Antibody design against a bacterial sorting domain

The surface covered by the binder was a patch of beta strands and neighbouring loops on a bacterial secretion system C-terminal sorting domain-containing protein. It offered hydrophobic side chains, a charged arginine and exposed backbone. The binder was an antibody Fv, numbered here sequentially along each chain. All the structures and binding effects described were computed, and none was measured.

Target sequence: MADAKDNNVFNNFELYQNYPNPFNPTTTVRFFMKEEGNVKLEVYNMLGEKLLDLLDERMSEGNHEVLVDAGNLASGVYIYRLNVNNTFAIAKTMTLLK

Starting design: VH: EVQLVQSGAEVKKPGESLRISCKGSGYSFTDDYISWVRQMPGKGLEWMGRIDPEDSNTNYSPSFQGHVTLSADKSISTAYLQWSSLKASDTAIYYCARLPDQPLEYFDSWGQGTLVTVSS VL: DIQMTQSPSSLSASVGDRVTITCRASQSIGVLLNWYQQKPGKAPKLLIYAASYLQSGVPSRFSGRLSGTDFTLTISSLQPEDFATYYCQQSYTNLFTFGQGTKVEIK

A model of the two together, with the target as the first chain:
């Protein structure tokens, strides 16, 4: 099992910085899937509490965009997390400035 | 109070199998992951992998994939780290640690560690 | 994978000294970095999460700061119980990596 696939699992999925950032109250989150997989995209506060479920579905390979509407959230820093196949996860932060 | 209690120290020979345990209490055991962390003598911390005790879903560090097996028995709130064939280089302290299922992903509670010594 | 490089690897200090430890990430990880303290013969203990948030029960002399990919842990006035090894850990991905550690010794 010392083949390139171990490193390619790390590179099979990419989560991009949201744009715009800071945002008010909407922003776009983009991510890349090297191959089809089950995707969860979620938003949390800095206490680790889940606030939004943006995606929970099977997604095709390629680039994807999700609109985030944080109109009901207070100004602050939030975390968005991409989880693929319950095995790989990446998180980034975004800043809501109302 | 969250507690993780690990099985006692082990002295083994190369080629032998071993399973060490980590029993959780003071929280709902299946709500969070259990991770395993290796510390070789005089060295730093290395994340080995984690298990979701609810469904036994595992994720391994590439360095440990295929070298160890993680398992859990949720009916007794216990996670396990297992080797089928130990090597002298497996001599280390092994910690289990609770990993809350949330994106900050820090190890908030640790077991006391299990010293595994592998020598001929 | 994401490499975490700590500096210095060890330092000697006296009680009352201000101590600063640095952890550099090999890529941008935002605030997704945690700090641990490990005393000899003991399990690690979480000190700081998300770069700058103190875990419950951690003394206020500990603080964390971020500048780009450089993270610092500061002990404003070193106490006898602070002689330990300190580790950073990234949580940007769930393929966690630790820094190699910084040992803080009594001068």
């Amino acid at each position: 099992m010392a083949d390139a696939k171990d490193n390619n699992v790390f590179n099979n999925f990419e989560l991009y910085q949201n744009y715009p950032n800071p945002f008010n109250p909407t922003t776009t989150v983009r991510f890349f899937m090297k191959e089809e997989g089950n995707v969860k995209l979620e938003v949390y506060n800095m206490l680790g509490e889940k606030l939004l479920d943006l995606l929970d579905e099977r997604m095709s390979e390629g680039n994807h965009e999700v609109l985030v509407d944080a109109g009901n959230l207070a100004s602050g820093v939030y975390i968005y997390r991409l989880n693929v196949n319950n095995t790989f996860a990446i998180a980034k932060t975004m800043t809501l400035l109302k | 109070e969250v507690q993780l209690v690990q099985s006692g120290a082990e002295v083994k020979k190369p080629g032998e199998s071993l399973r060490i345990s980590c029993k959780g209490s003071g929280y709902s055991f299946t709500d969070d992951y259990i991770s395993w962390v290796r510390q070789m003598p005089g060295k730093g911390l290395e994340w080995m992998g984690r298990i979701d005790p609810e469904d036994s879903n595992t994720n391994y560090s590439p360095s440990f994939q295929g070298h160890v097996t993680l398992s859990a028995d949720k009916s007794i709130s216990t996670a396990y780290l297992q080797w089928s064939s130990l090597k002298a280089s497996d001599t280390a302290i092994y910690y289990c640690a609770r990993l809350p299922d949330q994106p900050l992903e820090y190890f908030d509670s640790w077991g006391q560690g299990t010293l595994v010594t592998v020598s001929s | 994978d994401i490499q975490m490089t700590q500096s210095p690897s060890s330092l000697s200090a006296s009680v009352g000294d201000r101590v600063t430890i640095t952890c550099r990430a090999s890529q941008s990880i935002g605030v997704l970095l945690n700090w641990y303290q490990q005393k000899p013969g003991k399990a690690p203990k979480l000190l700081i999460y998300a770069a700058s948030y103190l875990q419950s029960g951690v003394p206020s002399r500990f603080s964390g700061r971020l500048s780009g990919t450089d993270f610092t842990l500061t002990i404003s006035s070193l106490q006898p119980e602070d002689f330990a090894t300190y580790y950073c850990q990234q949580s940007y991905t769930n393929l966690f990596t630790f820094g190699q550690g910084t040992k803080v010794e009594i001068k």

Each step edited the best design so far, initially the starting design, and was compared with it.

When heavy-chain P103→L / light-chain L32→R was introduced, predicted binding weakened greatly. P103, in CDR-H3, had rested against the target's Y44, I79 and R81, and L32, in CDR-L1, against its A91. The variant could not be placed reliably, so its contacts were unknown. Leucine may have loosened a loop that proline held in shape, or arginine may have brought charge to a nonpolar spot.

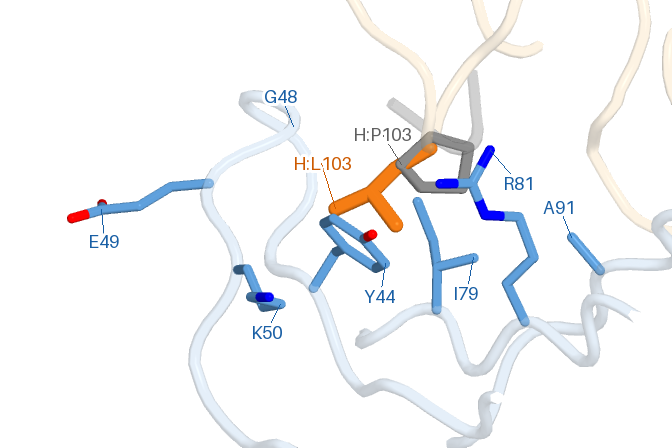
Heavy-chain P103→L, laid onto the earlier design's pose near target Y44, I79 and R81, with the old side chain gray, the new one orange and target residues blue. Each close-up shows one of several predicted models, with close polar atoms joined by dashes; some don't hold up in repeat predictions, and the text doesn't count them.

It seemed that heavy-chain P103→L / light-chain L95→A left predicted affinity far lower. L95, in CDR-L3, had touched the target's F10, which alanine might be too short to reach. No dependable pose emerged. The proline edit was common to both losses, but neither isolated it.

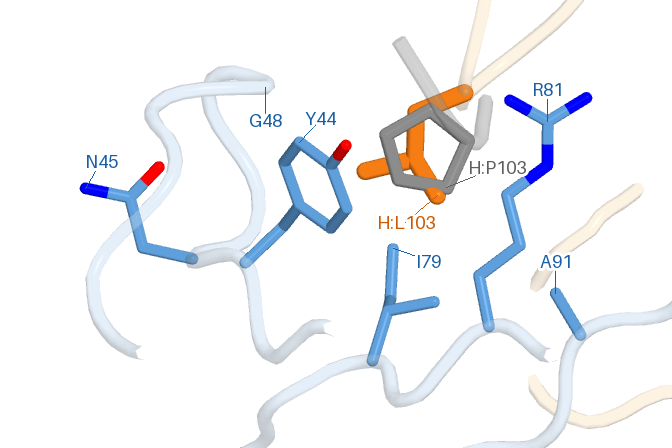
Heavy-chain P103→L near target Y44, G48, I79 and R81.

With heavy-chain L104→F / light-chain N94→S, the modelled complex weakened sharply. L104, in CDR-H3, had lain against the target's M46 and I79. N94, in CDR-L3, had touched target F88 and A89 and hydrogen-bonded to the backbone of T87 and A89. A rigid ring might crowd the first site and serine might underfill the second, but the pose was too uncertain to say.

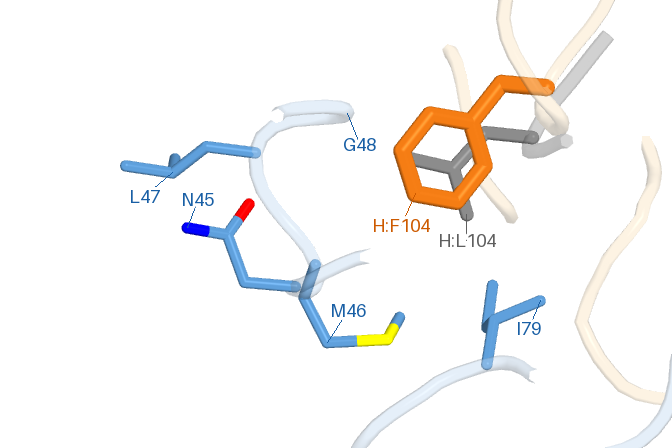
Heavy-chain L104→F near target M46 and I79.

The heavy-chain N59→Y / light-chain T93→Y variant showed essentially unchanged predicted binding. In CDR-H2, Y59 traded a hydrogen bond to the backbone of target T87 for side-chain contact with that residue. In CDR-L3, Y93 kept threonine's contact with target F10 and added F88, while light-chain N94 lost F88. Gains and losses apparently balanced, and the starting design stayed.

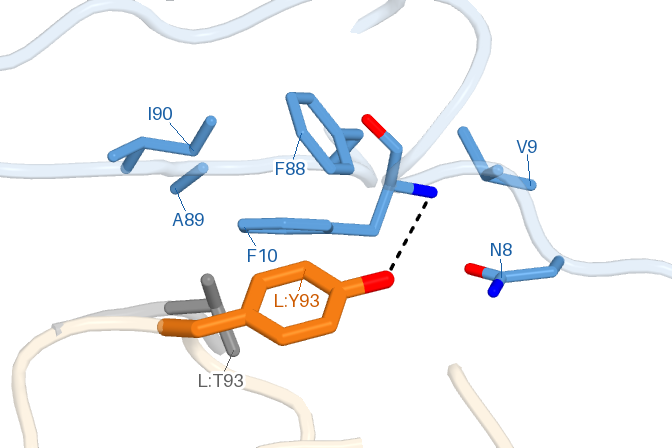
Light-chain T93→Y near target F10 and F88.

When heavy-chain N59→Y was introduced alone, predicted binding stayed about the same. The ring lay against the target's T87 and F88, seemingly making up for the lost hydrogen bond without surpassing it. The edit was not kept.

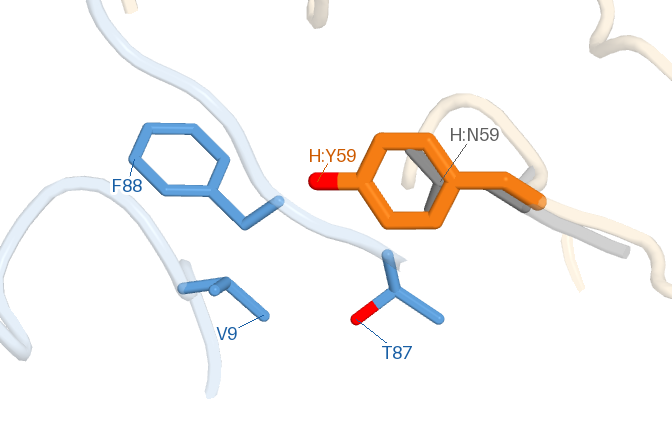
Heavy-chain N59→Y near target T87 and F88.

Heavy-chain Q102→W / P103→W appeared to leave predicted affinity much lower. Q102 had touched the target's G48, next to the patch covered by the proline. The variant's position was unresolved, but adjacent tryptophans were plausibly too bulky for this closely fitted stretch of CDR-H3.

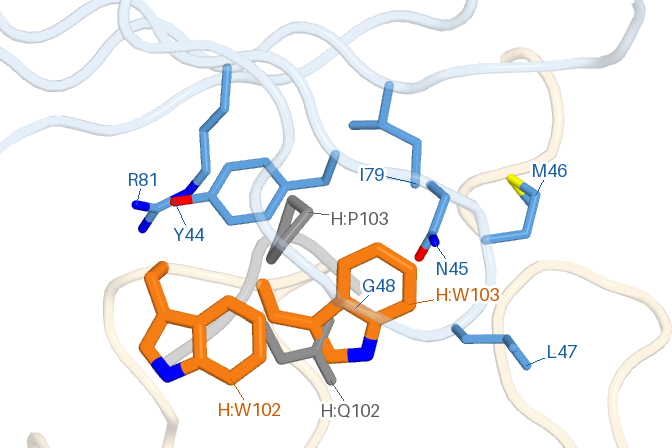
Heavy-chain Q102→W / P103→W near target Y44, G48, I79 and R81.

With light-chain Y92→Q / N94→S, the modelled complex held about as well as before. Y92, in CDR-L3, had touched target I90 and A91 and hydrogen-bonded to K92; glutamine retained only its backbone-to-backbone bond with A91. S94 kept its bonds and contact with target A89 but lost T87 and F88, while heavy-chain N59 gained side-chain contact with T87. The surviving backbone pairing may have mattered most. Serine's tolerance here cast suspicion on heavy-chain L104→F in the earlier pair, although glutamine could have masked a cost. Neither edit was kept.

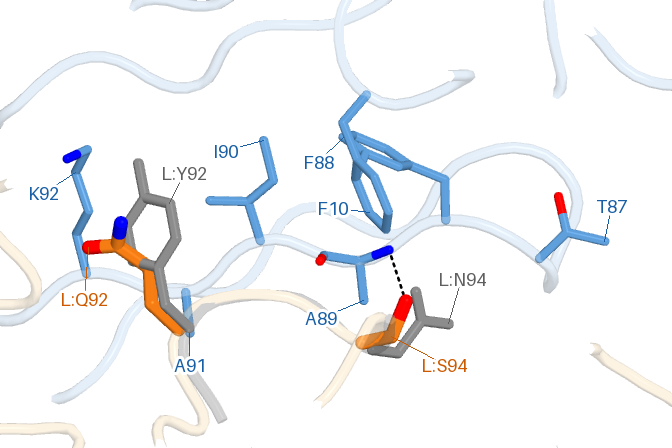
Light-chain Y92→Q / N94→S along target A89, I90, A91 and K92.

The heavy-chain N59→D / light-chain Y49→F variant showed far poorer predicted binding, with no trustworthy pose. Aspartate cannot donate a side-chain hydrogen bond to target T87, but tyrosine had given up that bond harmlessly, so the new negative charge was a likelier culprit. Y49, a framework residue, had only grazed target M46, though its hydroxyl might have supported the antibody itself.

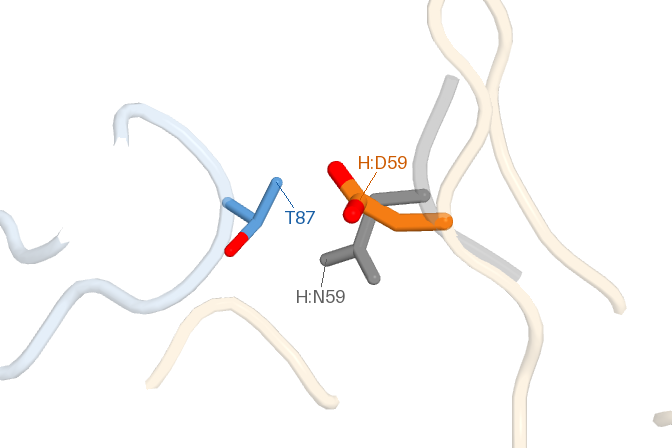
Heavy-chain N59→D near target T87.

When light-chain L95→S was introduced, predicted binding weakened, and the complex could no longer be modelled with confidence. This single edit replaced the leucine touching target F10 with a small polar residue, suggesting that the site needed hydrophobic bulk. Alanine here may likewise have contributed to the earlier loss.

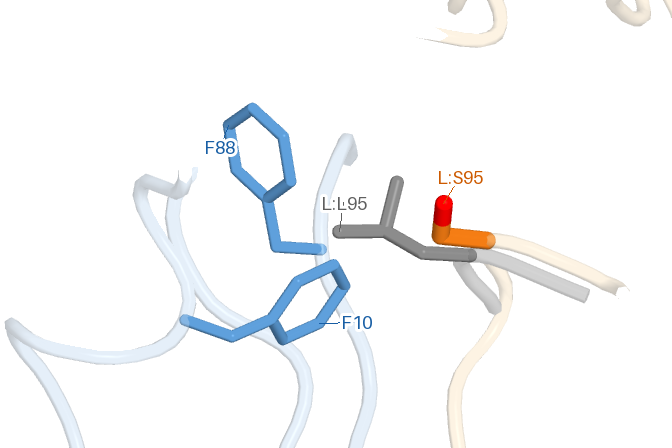
Light-chain L95→S near target F10 and F88.

It seemed that heavy-chain D55→S / light-chain N94→Y left predicted affinity far lower. D55, in CDR-H2, had made no consistent target contact, whereas N94 had sat tightly against the target's strand. Tyrosine may have been too large where asparagine and serine could fit, though the pose was unreliable and an indirect role for D55 remained possible.

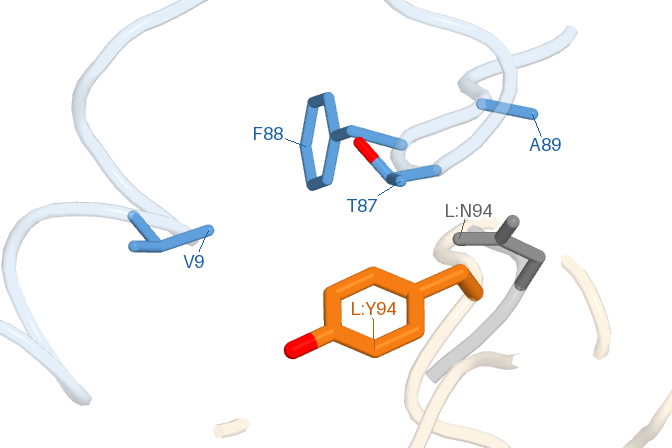
Light-chain N94→Y, laid onto the earlier design's pose near target T87, F88 and A89.

Owing to light-chain N94→L / L95→M, the modelled complex weakened greatly and had no well-defined arrangement. Leucine's side chain could not make asparagine's hydrogen bonds to the target backbone, and flexible methionine may have fitted target F10 less well. The two effects could not be separated.

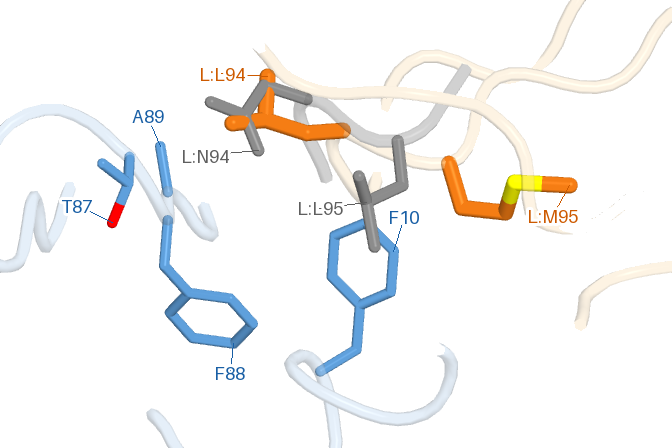
Light-chain N94→L / L95→M near target F10, T87, F88 and A89.

The heavy-chain E105→L / light-chain Y53→F variant showed poorer predicted binding. E105, in CDR-H3, had formed a salt bridge with target R81, and Y53, in CDR-L2, had leaned on target M46. The new contacts were uncertain, but removing the arginine's charge partner seemed a bigger chemical change than removing a hydroxyl.

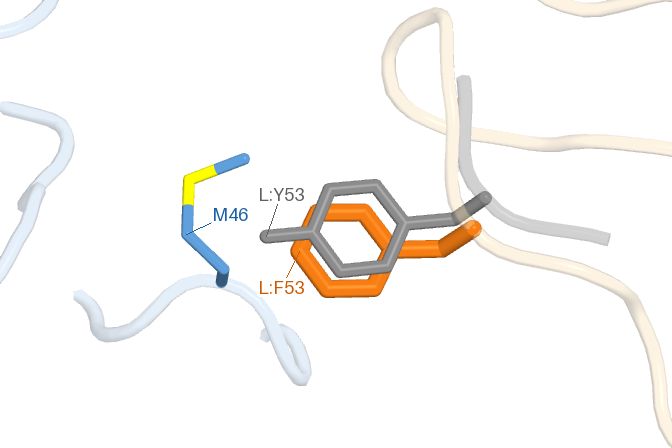
Light-chain Y53→F near target M46.

When heavy-chain N59→Y / light-chain L32→F was introduced, predicted binding improved, and this became the best design so far. Y59 again lay against target T87 and F88. Where leucine had reached only target A91, F32 spread across I79, A91, K92 and T93. Heavy-chain Q102 gained contact with target Y44, while heavy-chain E105 lost its salt bridge, so that bridge was apparently not indispensable. Since N59→Y alone had been neutral, the gain probably came from the broader phenylalanine, either itself or together with the tyrosine.

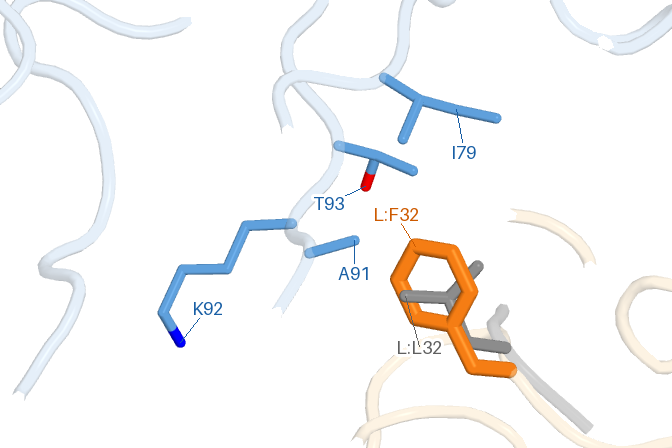
Light-chain L32→F near target I79, A91, K92 and T93.

Light-chain Y92→Q appeared to leave predicted affinity much higher, and was carried forward. In this background the tyrosine had touched only target I90. Glutamine restored the backbone pairing with A91 and added a further hydrogen bond to that residue's backbone. Heavy-chain R50 bonded to the backbone of target N86, the salt bridge to R81 returned, and light-chain T93 met target F88, although heavy-chain Q102 lost Y44. The slimmer polar residue seemingly let the antibody settle against the strand. It had brought no net gain alongside N94→S in the starting design, so its value probably depended on its neighbours.

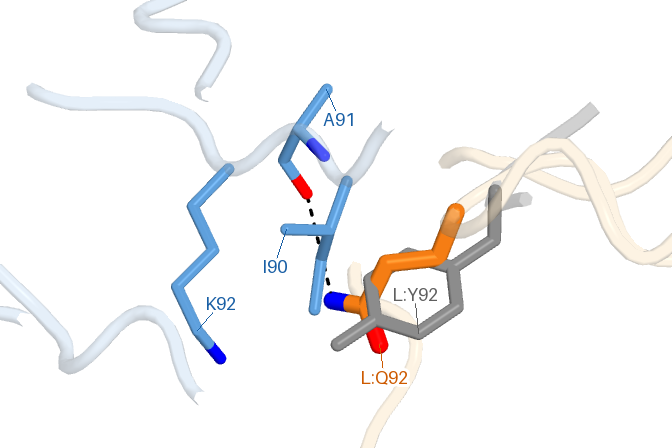
Light-chain Y92→Q near target I90, A91 and K92.

Owing to heavy-chain Q102→G / light-chain Y53→R, the modelled complex strengthened, and both edits were kept. By then Y53 had no consistent target contact, whereas arginine lay along target M46 and hydrogen-bonded to its backbone. Glycine gave up glutamine's contact with target G48 and only brushed R81, which heavy-chain P103 no longer touched. Arginine's long reach offered a plausible explanation, but glycine might also have relaxed CDR-H3.

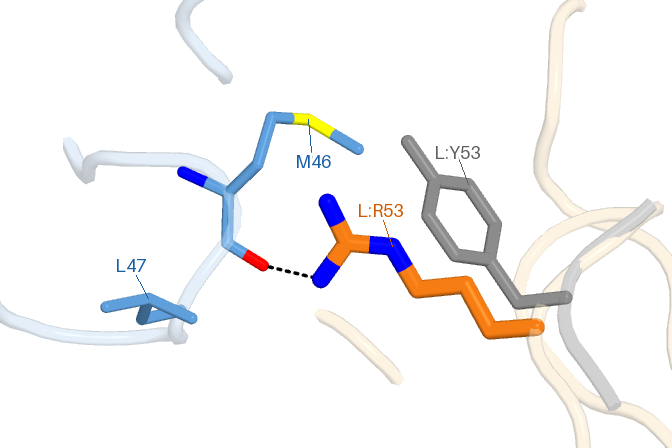
Light-chain Y53→R near target M46 and L47.

The heavy-chain N57→H variant showed essentially unchanged predicted binding. The asparagine, in CDR-H2, had only skimmed target N86 and T87. Histidine touched N86 and hydrogen-bonded to its backbone and to T87, but light-chain T93 and L95 both lost target F88. The trade seemed even, and the edit was not kept.

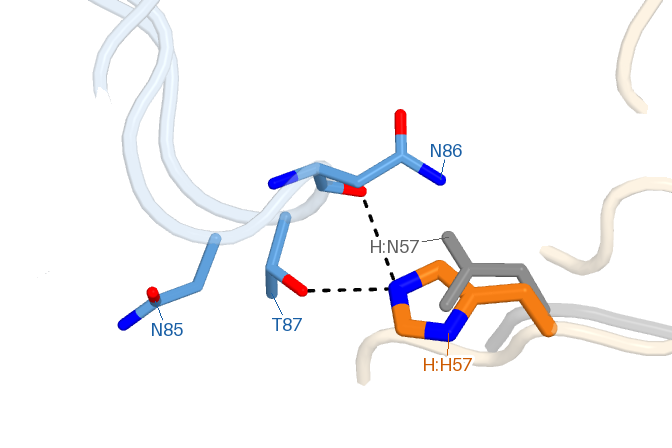
Heavy-chain N57→H near target N86 and T87.

The best design overall therefore carried heavy-chain N59→Y / Q102→G and light-chain L32→F / Y53→R / Y92→Q. It was predicted to bind far better than the starting design, with a confidently modelled interface.

Final design: VH: EVQLVQSGAEVKKPGESLRISCKGSGYSFTDDYISWVRQMPGKGLEWMGRIDPEDSNTYYSPSFQGHVTLSADKSISTAYLQWSSLKASDTAIYYCARLPDGPLEYFDSWGQGTLVTVSS VL: DIQMTQSPSSLSASVGDRVTITCRASQSIGVFLNWYQQKPGKAPKLLIYAASRLQSGVPSRFSGRLSGTDFTLTISSLQPEDFATYYCQQSQTNLFTFGQGTKVEIK

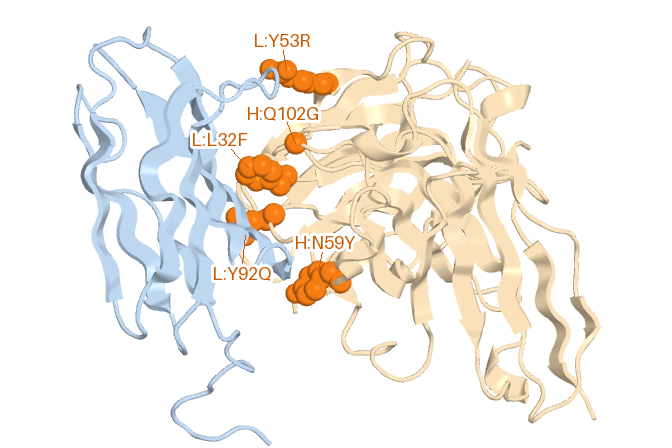
The whole final complex, with the target pale blue, the binder pale orange and side chains that differ from the start as orange spheres.

The predictions favored a binder that paired with the backbone of the target's strand from T87 to A91, using glutamine at light-chain 92 and a small polar residue, asparagine in the best design, at 94. Around that pairing they favored hydrophobic cover: phenylalanine at light-chain 32 over target I79 and A91 to T93, leucine at light-chain 95 and tyrosine at heavy-chain 59 by target F88, and heavy-chain P103 and L104 on the Y44 and I79 patch. Heavy-chain E105 matched target R81, while heavy-chain R50 and light-chain R53 reached the backbone of target N86 and M46.

The clearest thing to avoid was a small polar residue at light-chain 95. With less certainty, because the edits came in pairs, the predictions also disfavored bulkier residues at heavy-chain 102 to 104, large or nonpolar ones at light-chain 94, charge at heavy-chain 59 or light-chain 32, and loss of the acid at heavy-chain 105.